# Designing a minibinder for an AraC family ligand binding domain

An exposed protein strand poses a chemical problem: a partner must replace the water around its backbone with hydrogen bonds while accommodating both oily and charged side chains. This site, on an AraC family ligand binding domain-containing protein from Bacillota, combines such a strand with nearby loops and helices.

Target sequence: MEDAYVLQLRNRNFSDFYLCFCGYAKCEPLHNFGPAVRPNYLIHLILEGKGKYIVDNNRYELEAGQGFLIEPEIQTFYEADKENPWTYLWIGFAGTRAKEYLEEIGLGNGRKTFCCSHLPELKLMLVNILKRNTYSLENEFLRQSFLYSLVP

Starting 90-residue binder: SREVEQVKRKVRELVLEELRMGEGREDYKLVDVKVVPIRGGFRIKVTFETKDGNLLIFIPRIYNLNPIRAAEEFFELLYDYLKLLKEGAQ

Folding the sequences together gives this model.
């Protein structure tokens, strides 16, 4: 079980690449999800602690400063560490070009994990997204900017 | 259970009073309260809907077996969160 703050977005004007939901969670020891299949792309960014991620029969041991990708219709499992459970951000997104954009930056197909050196900046952006939780063109552009910042 | 319903009722009472009396009450609508017992207390999930139909979900664990005190502790955490969100809504 996790303590969580979540924003879930209503329909958007974008069809090619858009934020669906995001959140921040501090996990209990051994908090897990799956095995399960998800309809969206998701990226988890690990802020503190550690855990494991299983996809395509591969096991990844992950820690703060790393992230992992969940792709639609692919079965995954993840679990927080017993002694040092992770705290993470998660970002759910979709769109007709989402796969293409991920592939252009080397994610998907075979690569499901990555390192991220600007996590403090991404955390601040996510907090701002949680605060700006209504519709406006400005908020839509801020959400798009956040999406494009996930993988520099 | 009886304790779960007590938590749920008290949380709803506190939240609805805040939305009625507090700043920004017209910006958010309470759409759901769920309570699940956990070891040593309760997990409480509250869902708000914005005027635009987005959902805000807040799910803390409260380690207090007394239903009324658990609901009050939850509300104190929620109040701080709602205050933070209102400051950023401008």
């Amino acid at each position: 079980m996790e303590d969580a703050y979540v924003l879930q977005l209503r329909n958007r004007n974008f069809s090619d690449f858009y934020l669906c939901f995001c959140g921040y969670a501090k996990c209990e020891p051994l908090h897990n999800f799956g095995p399960a299949v998800r309809p969206n792309y998701l990226i988890h960014l690990i802020l503190e602690g550690k855990g494991k991620y299983i996809v395509d029969n591969n096991r990844y041991e992950l820690e703060a400063g790393q992230g992992f990708l969940i792709e639609p219709e692919i079965q995954t499992f993840y679990e927080a560490d017993k002694e040092n459970p992770w705290t993470y951000l998660w970002i759910g997104f979709a769109g007709t070009r989402a796969k293409e954009y991920l592939e252009e930056i080397g994610l998907g197909n075979g690569r499901k994990t990555f390192c991220c050196s600007h996590l403090p900046e991404l955390k601040l952006m996510l907090v701002n997204i949680l605060k700006r939780n209504t519709y406006s063109l400005e908020n839509e552009f801020l959400r798009q900017s956040f999406l494009y910042s996930l993988v520099p | 259970s009886r304790e779960v319903e007590q938590v749920k009722r008290k949380v709803r009472e506190l939240v609805l009073e805040e939305l009625r009396m507090g700043e920004g009450r017209e910006d958010y609508k309470l759409v759901d309260v769920k309570v699940v017992p956990i070891r040593g207390g309760f997990r409480i999930k509250v869902t708000f809907e914005t005027k635009d139909g987005n959902l805000l979900i807040f799910i803390p664990r409260i380690y207090n077996l007394n239903p009324i005190r658990a609901a009050e502790e939850f509300f104190e955490l929620l109040y701080d969160y709602l205050k933070l969100l209102k400051e950023g809504a401008q």

Initially, binder residues L55, I57 and I59 in strand 3 pair with the backbone of target Q8, V6 and A4, while binder helix 2 rests against target Y5 and K131. Each mutant is built on and compared with the template, the best design so far. All structures and binding effects here are predicted, not measured.

## D52P and L55M

In the model, do D52P and L55M tighten or loosen the complex?

Result: They loosen it greatly, leaving no reliable pose. In the template, binder loop residue D52 packs against target T134 and Y135 and hydrogen-bonds to the Y135 backbone, while binder L55 pairs with target Q8. Proline may disrupt the loop, though neither mutation is tested alone.

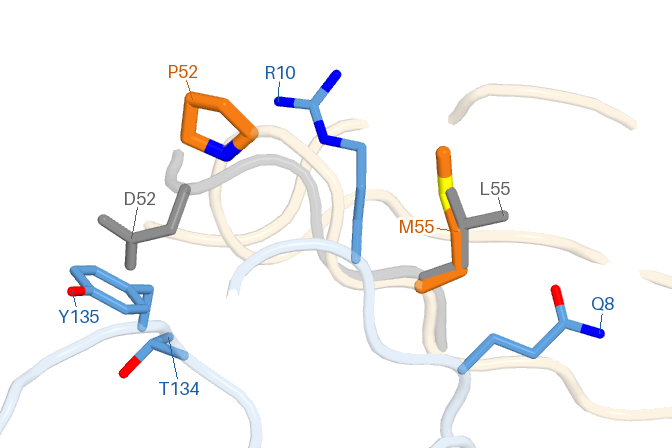
D52P and L55M near target Q8, R10, T134 and Y135, with old side chains gray, new ones orange and target residues blue. Here and below, any dashes link polar atoms that lie close in one sampled model; the discussion ignores those that don't recur across predictions.

## D52I and I57L

Describe how the D52I, I57L mutant is predicted to bind relative to the template.

Result: Far more weakly, with no dependable pose. Isoleucine lacks the hydrogen-bonding side chain of binder D52, and leucine reshapes a residue that lies against target V6. Two poor mutants now implicate D52, without isolating it.

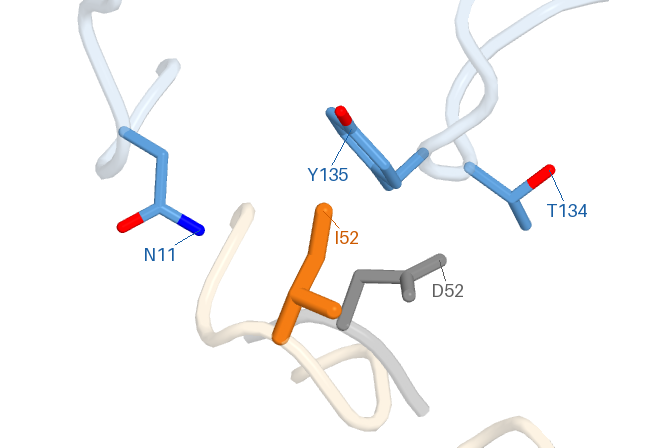
D52I near target N11, T134 and Y135.

## L16E and G88S

What is the expected impact of L16E and G88S on binding?

Result: Negligible, most likely. Binder position 16, in helix 1, makes no lasting target contact, and loop position 88 only grazes target K131 before and after. Small gains elsewhere bring no clear benefit.

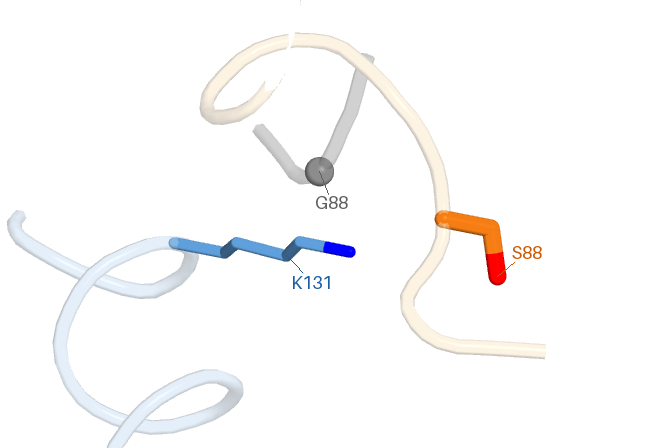
G88S near target K131.

## L55F and L84M

Would the L55F, L84M mutant be expected to bind less well than the template?

Result: No, about as well. Binder F55 loses packing against target Q8 but keeps the backbone hydrogen bond, which may matter more. In binder helix 2, M84 rests on target K131 as leucine does.

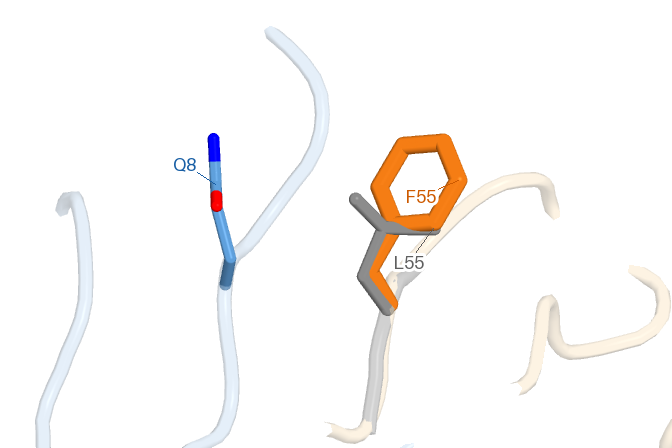
L55F near target Q8.

## P67A and L84F

What is the predicted binding outcome of P67A and L84F?

Result: An improvement, and this mutant becomes the template. Binder F84 keeps target K131 and adds V127, plausibly because its broad ring covers more nonpolar surface. Binder L85 also gains target L130, and binder R43 hydrogen-bonds to the target E2 backbone. Binder position 67 stays off the interface, but alanine could help by steadying helix 2.

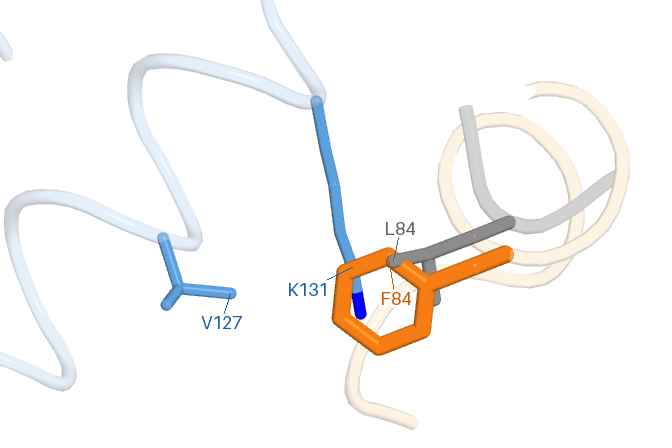
L84F near target V127 and K131.

## L56V and Y81E

Claim: the L56V, Y81E mutant is predicted to outperform the template. Agree or disagree?

Result: Disagree; it binds worse in the model. Binder V56 packs against target Y5 and N133, but E81 in helix 2 only brushes Y5, and binder L85 loses target L130. Swapping a ring for a carboxylate probably suits this aromatic neighbor poorly.

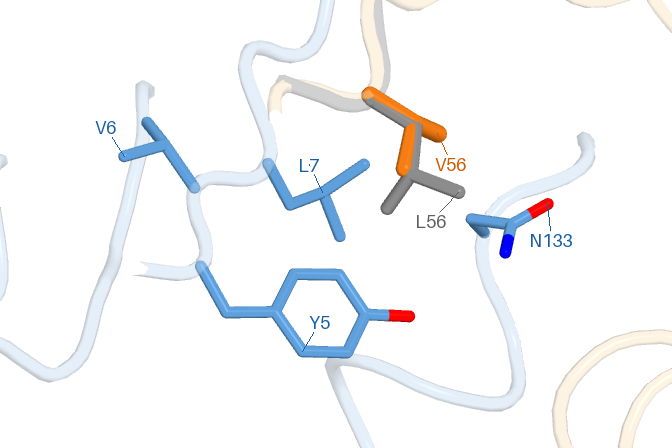
L56V near target Y5, V6, L7 and N133.

## R43K and G88W

Do R43K and G88W tighten or loosen the modelled complex?

Result: They loosen it. In binder strand 2, K43 still touches target M1 but loses arginine's hydrogen bond to E2. Binder W88 packs against target K131 in place of a backbone hydrogen bond. Its bulk may shift the binder, as I59 and L85 lose packing against target A4 and L130, respectively.

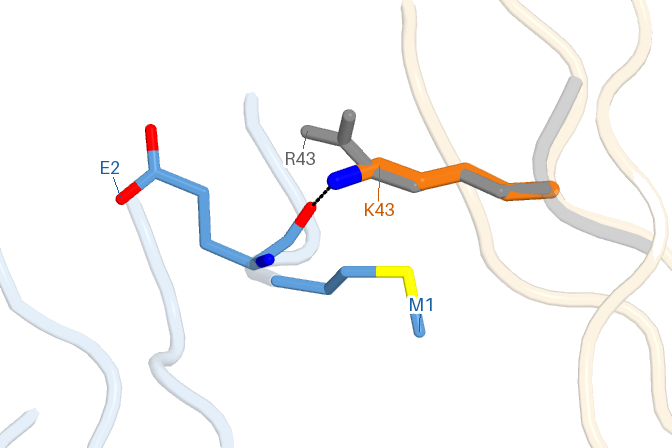
R43K near target M1 and E2.

## L85A and G88N

How does predicted binding of the L85A, G88N mutant compare with the template's?

Result: It is weaker. Alanine at binder position 85 seems too short to reach target L130 and K131, and binder F84 loses target V127 too. Binder N88 gives up the backbone hydrogen bond to target K131.

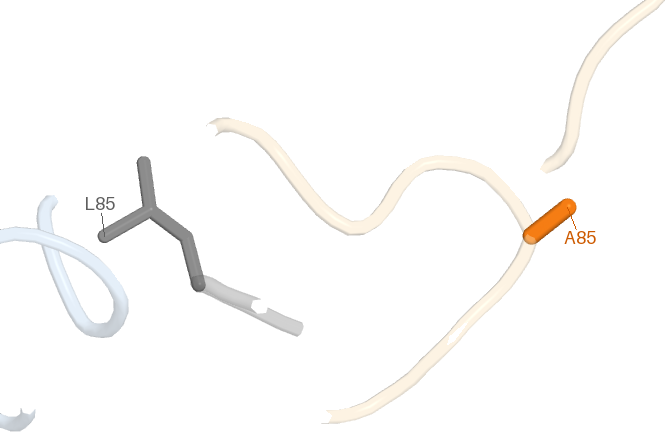
L85A, with the old binder laid onto the new pose and no target residue close enough to draw.

## V31I and P60R

How would you describe the computed impact of V31I and P60R?

Result: Positive, and this mutant becomes the template. In binder strand 3, P60 only skims target D3, whereas R60 packs against it and forms a salt bridge. Charge pairing is the likeliest explanation, though I31, off the interface in binder strand 1, could contribute. The gain comes despite binder R43 losing its hydrogen bond to target E2.

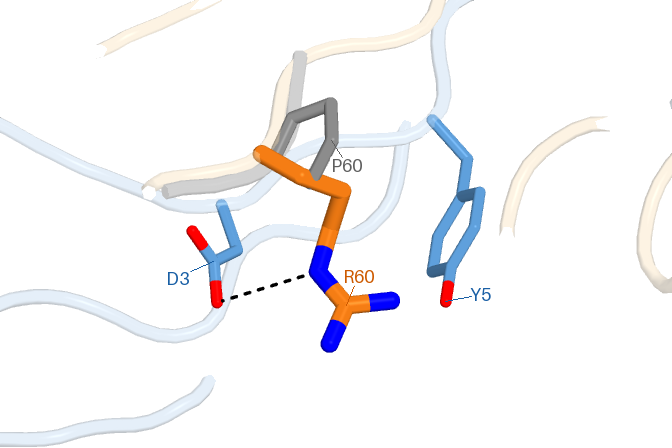
P60R near target D3 and Y5.

## S1N and Y63R

Would the S1N, Y63R mutant bind less well in the model?

Result: No, about as well. Binder position 1 stays clear of the target. Binder loop residue R63 adds a salt bridge to target E28, perhaps redundant because binder R61 already pairs with it.

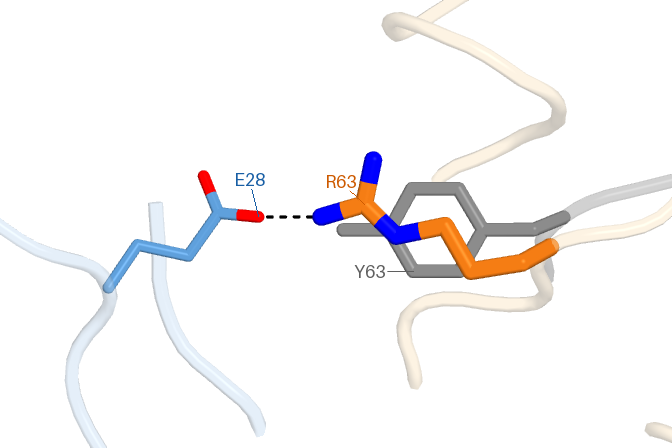
Y63R near target E28.

## R2P and L16E

What binding outcome is predicted for R2P and L16E?

Result: No meaningful shift. Both positions lie in binder helix 1, and neither holds a target contact before or after.

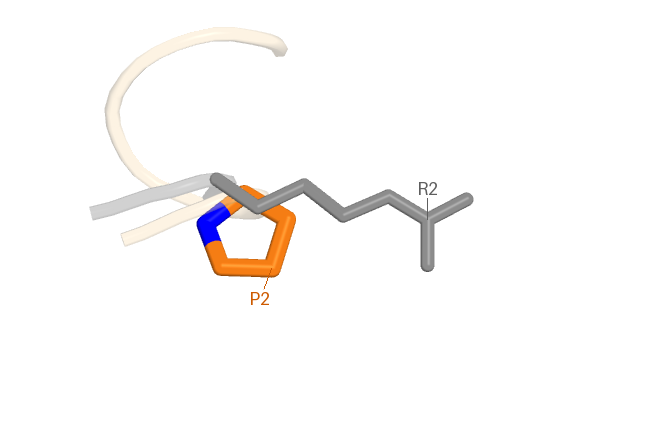
R2P, with no target residue close enough to draw.

## Y63R and R69K

Claim: Y63R with R69K improves predicted binding. Agree or disagree?

Result: Disagree; it is about equal. Binder R63 again bridges to target E28 without evident benefit, and K69 conserves a charge in binder helix 2, off the interface.

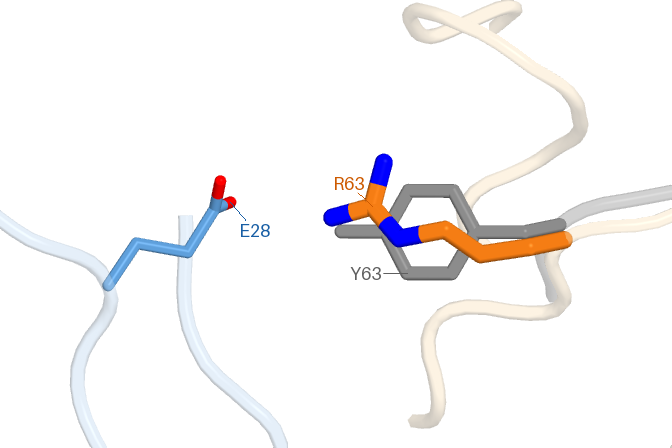
Y63R beside target E28.

## I57L and F58W

In the model, do I57L and F58W tighten or loosen the complex?

Result: They loosen it. Binder L57 keeps its contacts with target V6, and W58 still packs against target Y5. However, binder D52, R61 and L85 lose packing against target T134, M1 and L130, respectively. Reshaping the middle of strand 3 may disturb the wider fit.

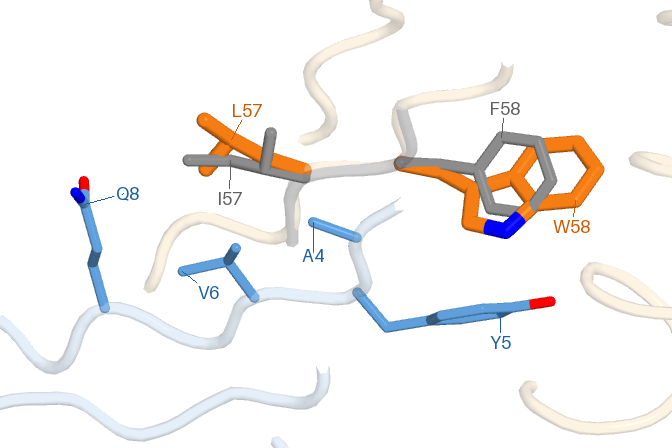
I57L and F58W near target A4, Y5, V6 and Q8.

## V15I and R69K

Describe the predicted binding of the V15I, R69K mutant against the template's.

Result: It is much the same. These conservative mutations in binder helices 1 and 2 make no steady target contact. Binder R61 loses packing against target M1 at no apparent cost.

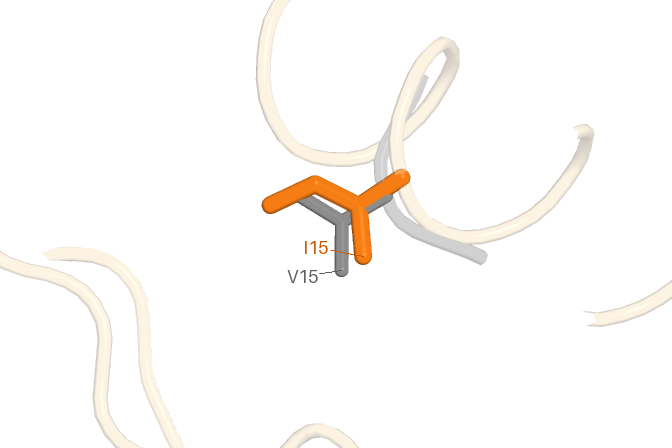
V15I, with no target residue close enough to draw.

## L56Y and Y81F

What impact are L56Y and Y81F expected to have?

Result: Strongly negative, most likely. Binder Y56 keeps its packing against target L7 and N133 and adds hydrogen bonds to N133 and the L130 backbone. Binder F81 still meets target Y5. Yet binder L85 loses both target L130 and K131, suggesting that the larger residue at 56 displaces helix 2, although the missing hydroxyl at 81 may also matter.

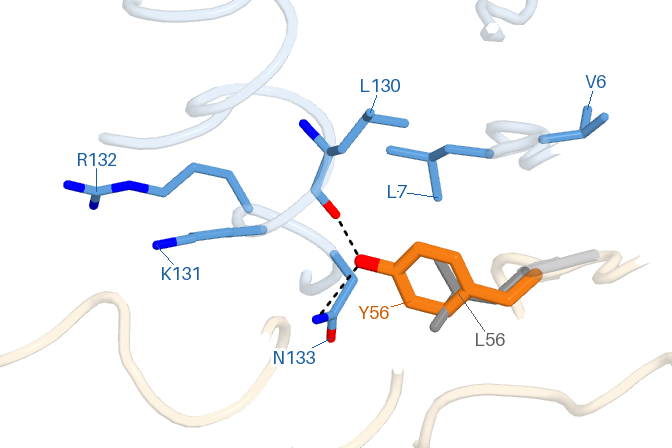
L56Y near target L7, L130, K131 and N133.

## R43L and L55I

Is the R43L, L55I mutant predicted to bind less well than the template?

Result: No, about as well. Binder L43 packs against target M1 as arginine does, so charge seems dispensable there in this template. Binder I55 preserves both backbone pairing and packing with target Q8.

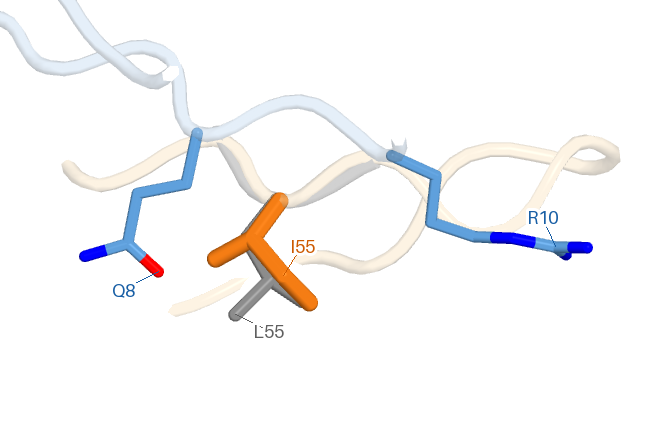
L55I near target Q8 and R10.

## N54M and I59W

What is the computed binding outcome of N54M and I59W?

Result: A large reduction. Binder M54 packs more widely, from target L7 and L9 to Y135, but loses asparagine's hydrogen bonds to the backbone of target R10 and N133. Binder W59 touches target A4 and V6 but loses backbone pairing with A4. Extra packing apparently cannot replace these bonds at the ends of the paired stretch.

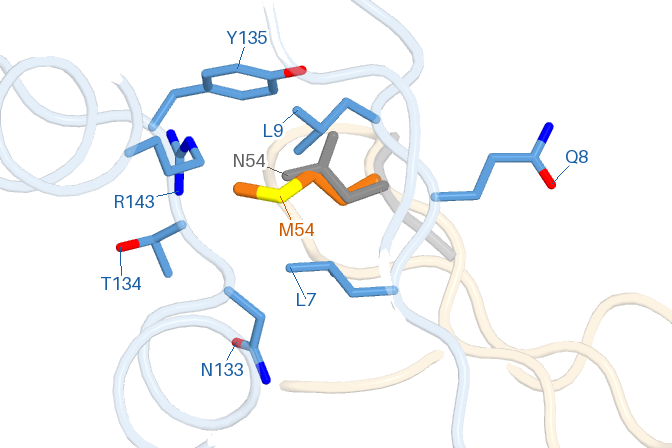
N54M near target L7, L9, N133, T134 and Y135.

## I59V and R61Y

Claim: the I59V, R61Y mutant is a better predicted binder than the template. Agree or disagree?

Result: Disagree; it binds worse in the model. Binder V59 retains its contacts with target A4. Binder Y61 gains a hydrogen bond to the target E2 backbone, but forfeits arginine's salt bridges to target D3 and E28 and its bond to the K26 backbone. The lost charge is the likelier cause.

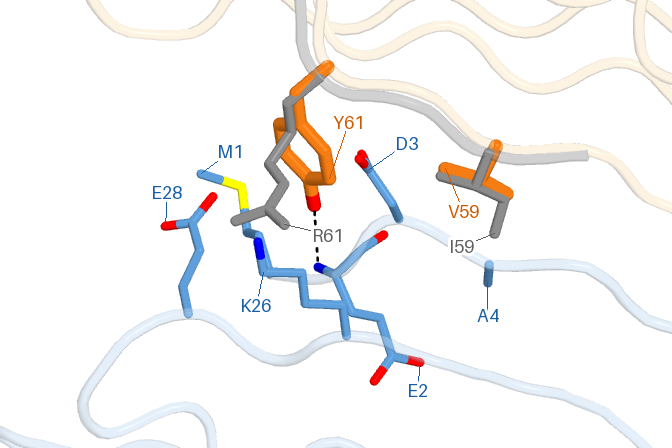
R61Y and I59V near target E2, D3, A4, K26 and E28.

## What this target wants from a binder

The best design carries V31I, P60R, P67A and L84F and is predicted to bind far better than the starting design.

Final sequence: SREVEQVKRKVRELVLEELRMGEGREDYKLIDVKVVPIRGGFRIKVTFETKDGNLLIFIRRIYNLNAIRAAEEFFELLYDYLKFLKEGAQ

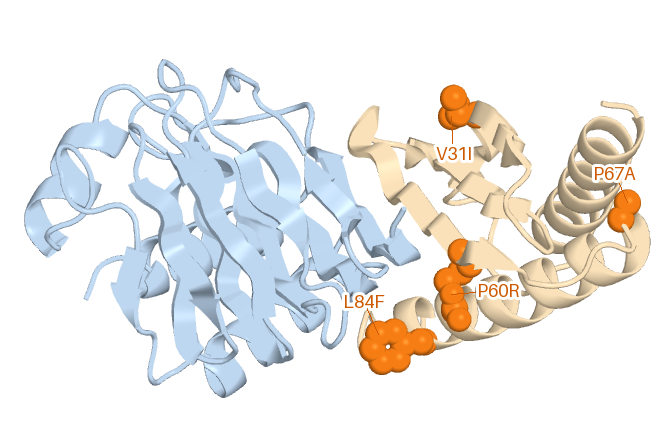
The whole final complex, with the target pale blue, the binder pale orange and side chains that differ from the start as orange spheres.

The predictions favor an unbroken strand pairing between binder positions 55, 57 and 59 and target Q8, V6 and A4. Binder position 55 accepts leucine, isoleucine or phenylalanine, while L56, I57, F58 and I59 appear best kept. At one end, polar binder residues D52 and N54 hydrogen-bond to the target backbone. At the other, arginines at binder positions 60 and 61 complement target D3, with R61 also reaching E28.

On binder helix 2, the predictions favor aromatic Y81 against target Y5, and large hydrophobic F84 and L85 against target V127, L130 and K131. They disfavor mutants that make binder positions 52 or 54 nonpolar, crowd 56, 58 or 59, shorten 85, or remove the charge at 61. Because mutations come in pairs, these individual preferences remain inferences.